# Tuning a minibinder against a SpoU-type methyltransferase domain

The binder covers a patch of loops and adjoining helices on a SpoU-type tRNA/rRNA methyltransferase domain protein from Bacteria candidate phyla. This surface mixes aromatic and aliphatic side chains with polar and charged ones.

Target sequence: MRRRWCGCHRRDVRIARLYNARMSRHIILFAHNIRSLWNIGALFRSCDCFAVEKLILSGYTATPPRREIAKTALGADEWIPWEKVENPQSAIQQLSNEGWKIVALEQSKRSIALQEYSPPEKTCLIVGHEVLGVPEEILKLCDDVVHIPMLGKKKSLNVSVAAGIALHHLRSYNHD

Starting design, a 79-residue minibinder: MKEYTDEEINGMTEEEVIALIQELSLLAGIDADEAEEIAVLMWNDYKPSHSPAQIVAAIRIEVAQMLREQAAAAEEEEQ

Backbone model:
């Protein structure tokens, strides 16, 4: 039986169970103001690995084709559907109207720990600037805000790493 | 490039802060038209919840990271 998950070849009973449930959860990744072309490519790769159905690129985030994006995307920038949006607020409102829950990956007063978050069937995950995060005007449009607890001395993660952790949680979550 | 204190940056006009962000983006090798667009977007997105000095500090961090990435890529091509 062929596995469709990314280059991760680890056996995981929870991943197999999710696959056998016929992929009932839908995920869009929304990347706003991602400066590093290497991080953009890594986001594409993570979208492939976790079966994200579209990557939305917003703000000054660069788009394919770019050599640096291709280096870290390893082909994912050629087959993962993506679009650039001019107005993030309008795009988010449209997604909300289509039944997507808008979830920001951000530390804020109302954020909850990612591991405590029960994702809905249709999740649009928003990630923001590597240092400044998600702008307040976008956070106001989000249904939920989640953060990854930092247990060591470092207080932040690279945005592409943080996104990968969050996408794994959204894809792998089980209700029991 | 001239270094400003946080107090000096927080006293800048909107035009002055946008120009500073543009200048920093140019240091990372971003072309002039893109640098202008980025500066306006960054200012508008983050000014409601961040001081000018906070925004400029974030751009300095970003530029430093981009320059390190460029240096690392040059080493790979050499090998």
């Amino acid at each position: 039986m062929r596995r469709r998950w990314c280059g991760c070849h680890r056996r995981d009973v929870r991943i197999a169970r999710l696959y056998n449930a016929r992929m009932s959860r839908h995920i869009i990744l929304f990347a706003h103001n991602i400066r590093s072309l290497w991080n953009i490519g890594a986001l594409f790769r993570s979208c492939d690995c976790f079966a994200v159905e579209k990557l939305i690129l917003s703000g000054y985030t660069a788009t394919p084709p770019r050599r640096e994006i291709a280096k870290t995307a390893l082909g994912a920038d050629e087959w993962i559907p993506w679009e650039k949006v001019e107005n993030p607020q309008s795009a988010i409102q449209q997604l909300s109207n289509e039944g997507w829950k808008i979830v920001a990956l951000e530390q804020s007063k109302r954020s909850i720990a990612l591991q405590e978050y029960s994702p809905p069937e249709k999740t649009c995950l928003i990630v923001g600037h590597e240092v400044l995060g998600v702008p307040e005007e976008i956070l106001k449009l989000c249904d939920d805000v989640v953060h990854i607890p930092m247990l060591g001395k470092k207080k932040s993660l690279n945005v592409s790493v943080a996104a990968g952790i969050a996408l794994h949680h959204l894809r792998s979550y089980n209700h029991d | 490039m001239k270094e400003y204190t946080d107090e000096e940056i927080n006293g800048m006009t909107e035009e002055e802060v946008i120009a500073l962000i543009q200048e920093l983006s140019l240091l990372a090798g971003i072309d002039a038209d893109e640098a202008e667009e980025i500066a306006v977007l960054m200012w508008n997105d983050y000014k409601p919840s961040h001081s000018p000095a906070q925004i400029v500090a974030a751009i300095r961090i970003e530029v430093a990271q981009m320059l390190r990435e460029q240096a690392a890529a040059a080493e790979e091509e050499e090998q």

All structures and binding effects here are computed, not measured. Each step makes substitutions in the working design, the best so far. Substituted residues belong to the binder, and the residues they contact belong to the target.

## Step 1: L41S+D45S

Both positions lie in binder helix 3. L41 rests against target G59 and Y60, while D45 hydrogen-bonds to H32 and N33 and touches P135. The substitutions reduce predicted target engagement and are dropped.

S41 only grazes N33 and Y60, and S45 keeps P135 but loses the hydrogen bonds. Serine is probably too short at one or both sites.

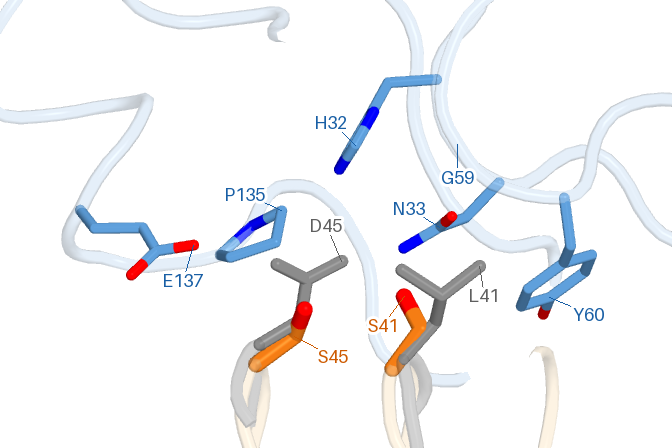
L41S+D45S near target H32, N33, G59, Y60 and P135, with old side chains gray, new ones orange and target residues blue. Dashes in these pictures mark polar contacts in a single prediction; the description keeps to bonds found in a majority of the models.

## Step 2: Q54E+E62S

In helix 4, Q54 brushes target L132. E62 forms a salt bridge with R35 and a hydrogen bond to H129, but sits near the like-charged E130. The variant is predicted to stick about as well as the working design, which stays.

E54 remains peripheral, and S62 still touches R35 and bonds to H129. Relief from E130 may offset the lost salt bridge.

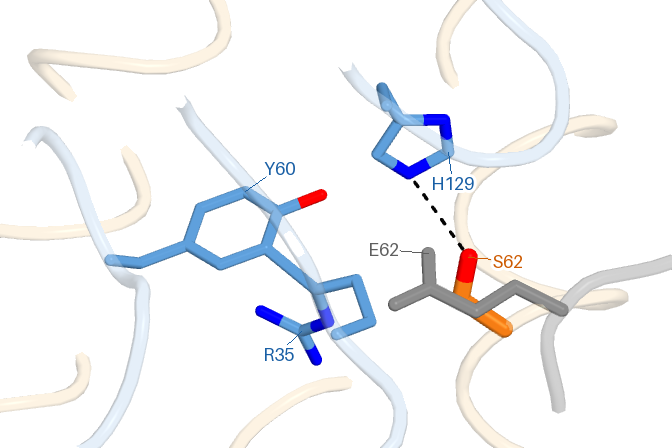
E62S with target R35, Y60 and H129.

## Step 3: A58M+A73D

Also in helix 4, A58 nestles against target V131 and L132, and A73 against W38. Once these substitutions are introduced, predicted binding becomes far weaker, and they are discarded.

The complex cannot be modelled reliably. Methionine may crowd a snug site, or aspartate may sit poorly beside tryptophan.

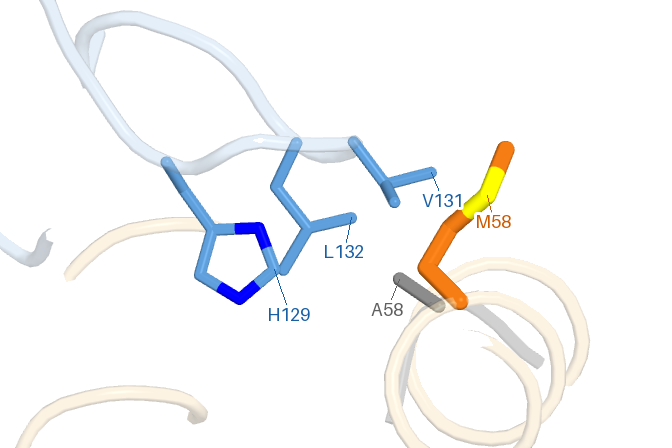
A58M with target H129, V131 and L132.

## Step 4: H50L

H50, in a binder loop, leans on target L132. Applied to the working design, H50L strongly disfavors predicted binding, so histidine stays.

Leucine touches L132 too, and the contacts do not explain the loss. Pairing two hydrophobic side chains is no guarantee of a gain.

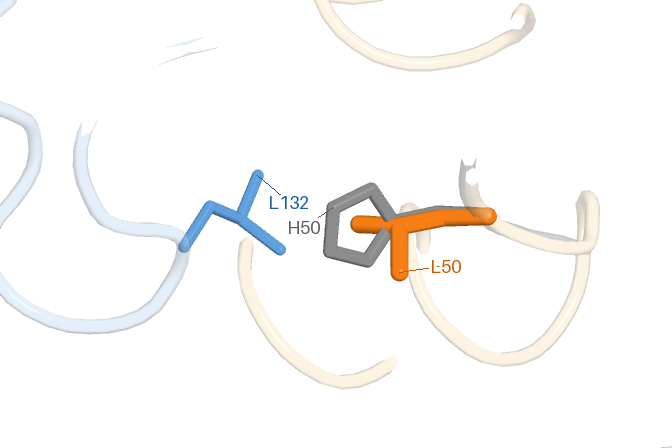
H50L beside target L132.

## Step 5: I38D

I38, in helix 3, lies against target R35 and Y60. Predicted engagement improves with I38D, which enters the working design.

D38 keeps only Y60. Binder I30 now reaches Y60, while binder M42 trades Y60 for N33. An acid may suit the neighborhood of the positive R35, though no salt bridge appears, or the gain may come from the rearranged neighbors.

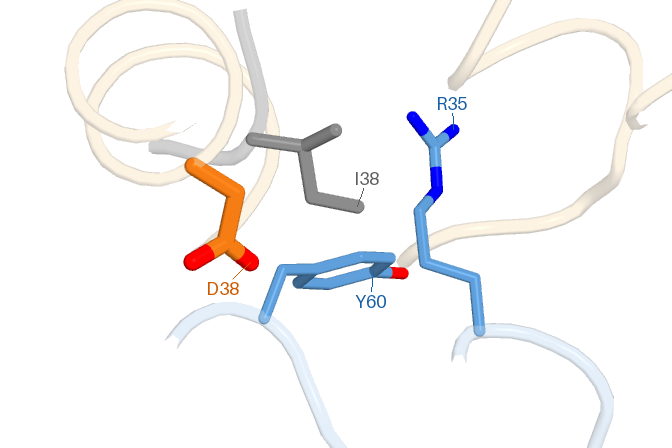
I38D with target R35 and Y60.

## Step 6: S25A+E62D

S25, in helix 2, hydrogen-bonds to target R35, and E62 engages R35 and H129. The binder bearing this pair is expected to stick better than the working design, and both substitutions are kept.

The binder shifts on the target. A25 has no lasting contact, while D62 touches R35, Y60 and H129, keeping the H129 hydrogen bond but not, in this model, the salt bridge. Binder E69 settles against target S36 and bonds to the L37 backbone. The new seating may explain the gain, which cannot be assigned to either substitution alone.

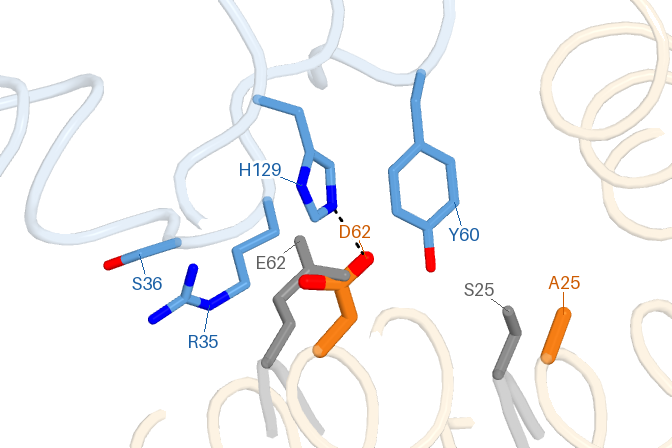
S25A+E62D with target R35, S36, Y60 and H129.

## Step 7: I30Y+M42L

Loop residue I30 now has no stable partner, whereas M42 in helix 3 spans target N33, Y60 and H129. With these substitutions, the design becomes a much weaker binder in the prediction, and they are set aside.

Y30 gains a hydrogen bond to R35, but L42 retains only Y60. Branched leucine may lack methionine's reach, although the bulky tyrosine could also be responsible.

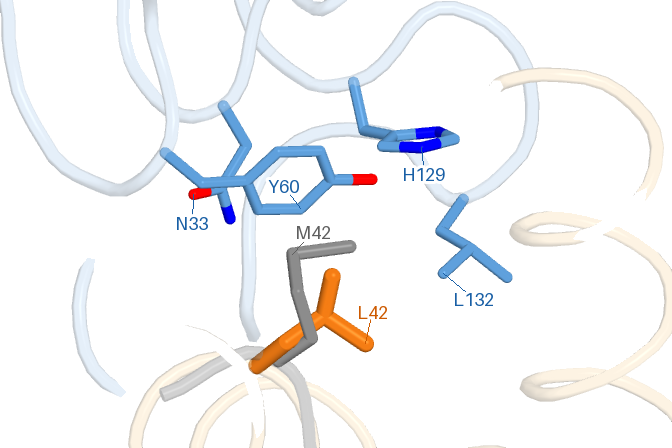
M42L with target N33, Y60, H129 and L132.

## Step 8: Q65R

Q65, in helix 4, skims target S36 and W38. Q65R is computed to be binding-neutral and is not adopted.

The arginine lies near E130 and V131 but makes only glancing contact. Without a salt bridge to E130, its charge apparently adds little.

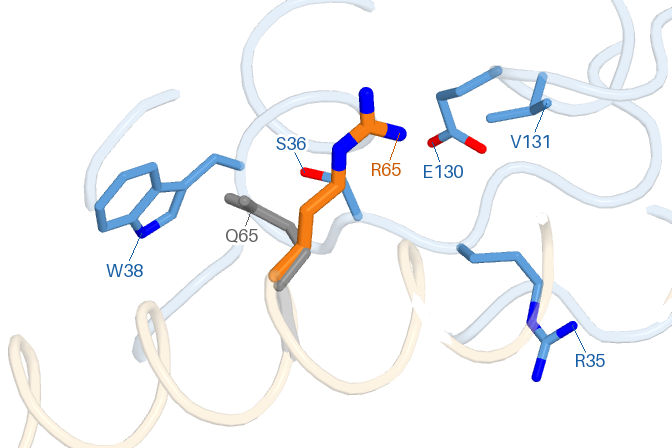
Q65R with target R35, S36, W38, E130 and V131.

## Step 9: A58I+A74Y

A58 sits against target V131 and L132, and A74, farther along helix 4, just reaches R67. Modelled engagement falls sharply, so both alanines remain.

No dependable binding arrangement emerges. As in step 3, a larger residue at 58 accompanies the collapse, suggesting limited room, but neither step tests that position alone.

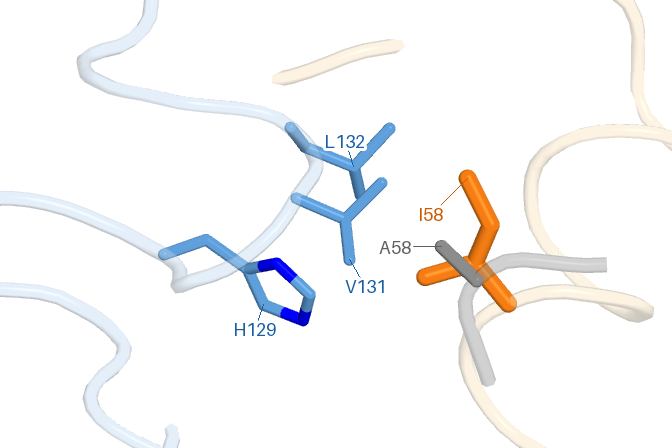
A58I with target H129, V131 and L132.

## Step 10: Q54V+M66K

These helix 4 residues are marginal, with Q54 grazing target L132 and M66 grazing R35. The variant is predicted to stick less well than the working design and is dropped.

V54 stays marginal, while binder K66 approaches target R66. Repulsion between the positive charges is a plausible cause.

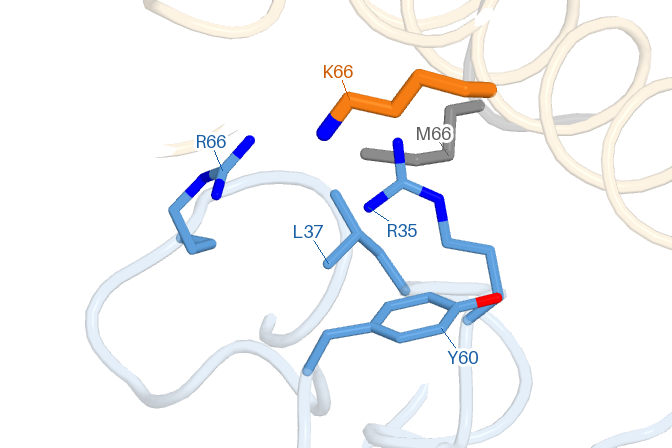
M66K with target R35, L37, Y60 and R66.

## Step 11: E69Q+A74M

E69, in helix 4, lies across target S36, L37 and W38, hydrogen-bonding to S36 and to the backbone of L37 and W38. A74 lightly touches R67. After the substitutions, expected binding is far weaker, and neither is kept.

Q69 holds S36 and W38 but loses the backbone bonds, and M74 finds no steady partner. A carboxylate is well suited to backbone NH groups at the start of a helix, so neutralizing E69 is the likelier cause.

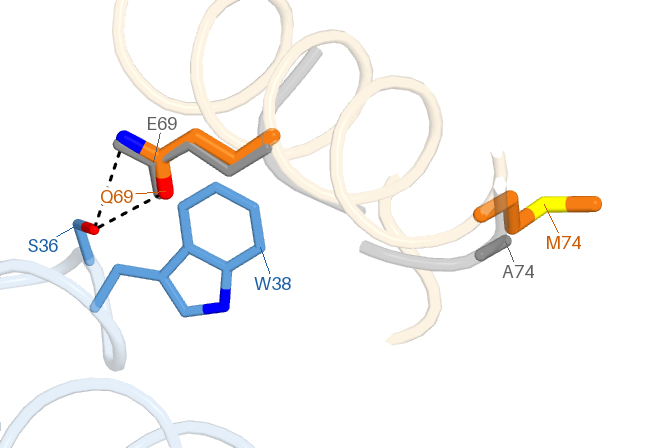
E69Q+A74M with target S36 and W38, the old binder laid onto the new pose.

## Step 12: I30D+M66I

I30 makes no consistent contact from its loop, and M66 only brushes target R35. Applied together, the substitutions favor predicted binding and join the working design.

D30 rests against Y60 and hydrogen-bonds to it, while I66 remains marginal and binder M42 loses H129. Aspartate can accept a bond from the tyrosine hydroxyl, which may explain the gain, though I66 could contribute.

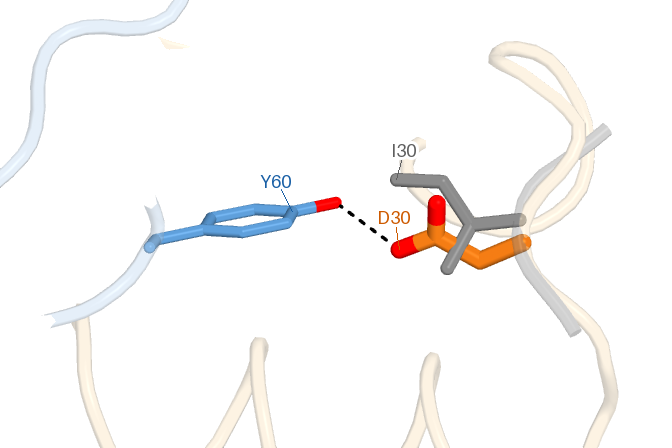
I30D beside target Y60.

## Step 13: A73Q

In the current pose, A73 in helix 4 meets target R67 and E68. Predicted engagement with A73Q is comparable to that of the working design, which is unchanged.

Glutamine touches the same residues without adding a hydrogen bond. The site seems to have spare room but little reward for filling it this way.

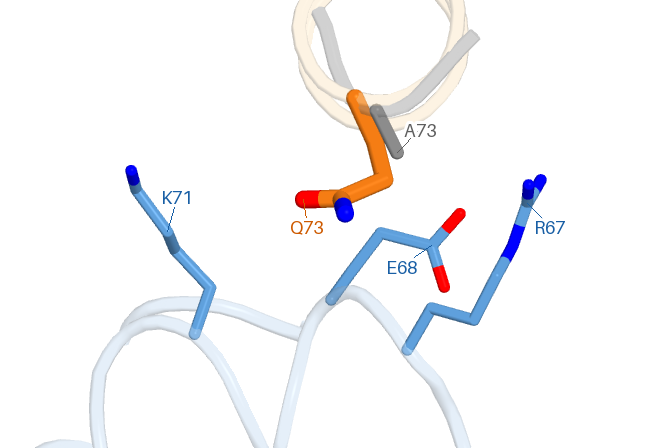
A73Q with target R67, E68 and K71.

## Step 14: L41I+Y46A

In helix 3, L41 covers target G59. Y46 lies against L132 and P135 and hydrogen-bonds to N33 and the G133 backbone. This variant is expected to stick far less well and is discarded.

I41 merely grazes N33, and A46 keeps only a faint touch on L132. Losing tyrosine's ring and hydrogen bonds probably dominates, though the G59 contact also disappears.

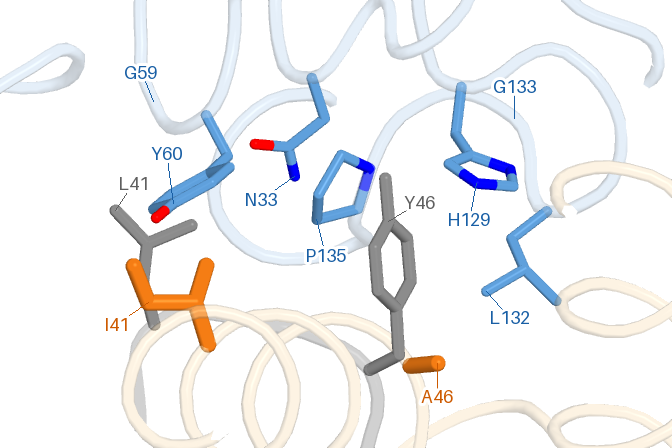
L41I+Y46A with target N33, G59, Y60, L132, G133 and P135.

## Step 15: M42N+Q70A

M42 contacts target N33 and Y60, while Q70 in helix 4 skirts R66, R67 and E68. With both replaced, predicted binding becomes much weaker, and the working design stands.

The binder has no trustworthy placement on the target. Together with step 7, this hints that position 42 needs a long, flexible, nonpolar side chain, though both steps include another substitution.

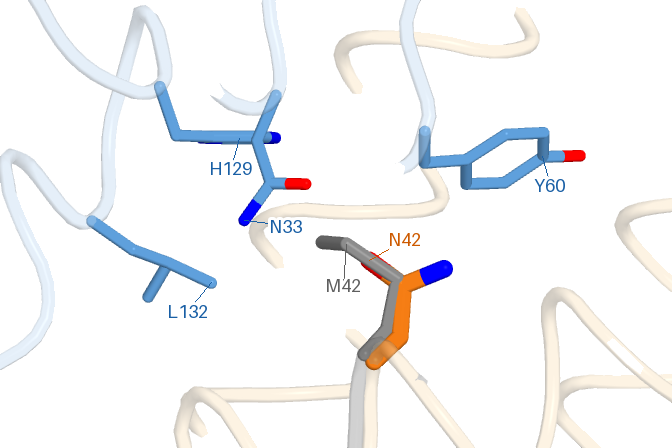
M42N with target N33, Y60, H129 and L132, the variant laid onto the earlier design's pose.

## Step 16: Q70H

Q70 has only light contact with target R66, R67 and E68. Q70H proves neutral for computed binding and is not carried forward.

Histidine forms a hydrogen bond to E68. At the interface's edge, such a bond may do little more than replace one to water.

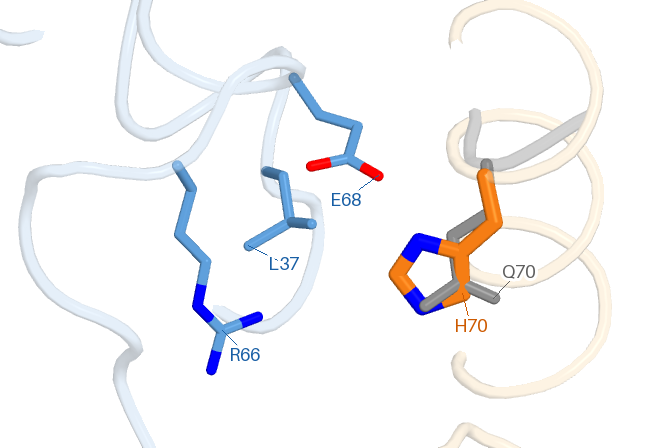
Q70H with target L37, R66 and E68.

## Step 17: D38R+D45E

In helix 3, D38 touches target Y60, and D45 bonds to H32 and N33 beside P135. The pair greatly reduces predicted engagement, so both aspartates stay.

E45 keeps the same partners and R38 adds a hydrogen bond to Y60, but binder D30 loses Y60, and binder M42 exchanges N33 and Y60 for H129. The longer side chains may displace these neighbors, and arginine also brings positive charge to a basic region.

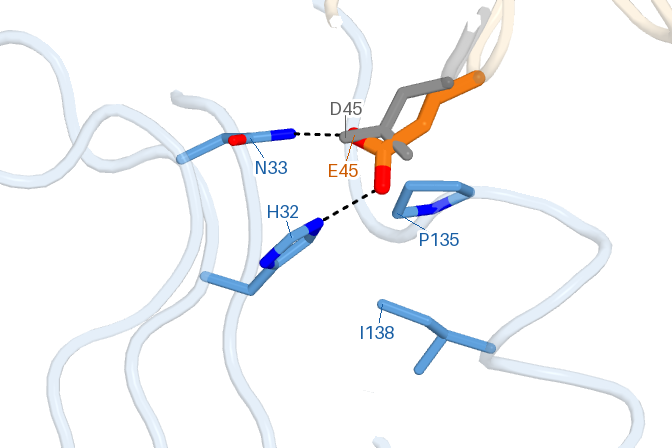
D45E with target H32, N33, P135 and I138.

## Step 18: L41M

L41 rests on target G59. The binder bearing L41M is predicted to stick about as well as the working design, so leucine stays.

Methionine also covers G59, suggesting that either side chain can reach this spot.

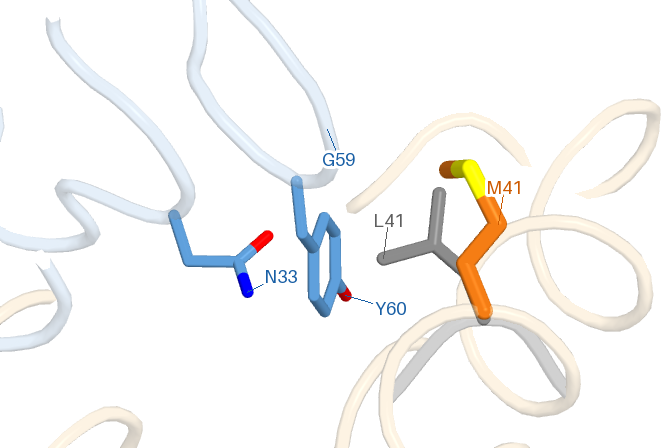
L41M with target N33, G59 and Y60.

## What the predictions favor on this target

The best design comes from step 12 and carries S25A+I30D+I38D+E62D+M66I. Its interface is modelled with confidence, and its predicted binding is far better than the starting design's.

Final design: MKEYTDEEINGMTEEEVIALIQELALLAGDDADEAEEDAVLMWNDYKPSHSPAQIVAAIRIDVAQILREQAAAAEEEEQ

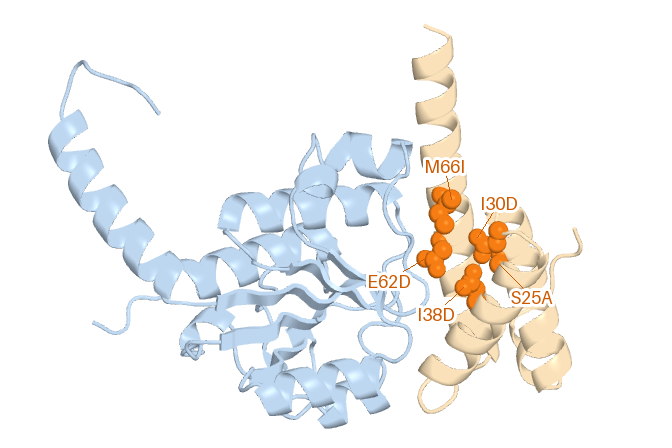
The final complex, with the target pale blue, the binder pale orange and side chains that differ from the start as orange spheres.

The predictions favor short acidic side chains around target R35 and Y60. Binder D30 and D38 meet Y60, and D62 bonds to H129 and, in the final model, forms a salt bridge with R35. Alongside them, the binder appears to need leucine or methionine at 41 over target G59, and methionine at 42 against N33 and Y60.

Binder D45 bonds to target H32 and N33, and Y46 links N33 to the loop from L132 to P135. Binder H50, a small A58 and I61 cover the hydrophobic V131 and L132. Farther along, binder E69 grips target S36 and the L37 and W38 backbone, while E76 and E77 pair with target K71 and R67.

The predictions argue against leucine at 50. Less certainly, because the substitutions come in pairs, they disfavor bulk at 58, positive charge at 38 or 66, shortening 42, 45 or 46, and neutralizing 69. The single substitutions tried at 65, 70 and 73 make little predicted difference.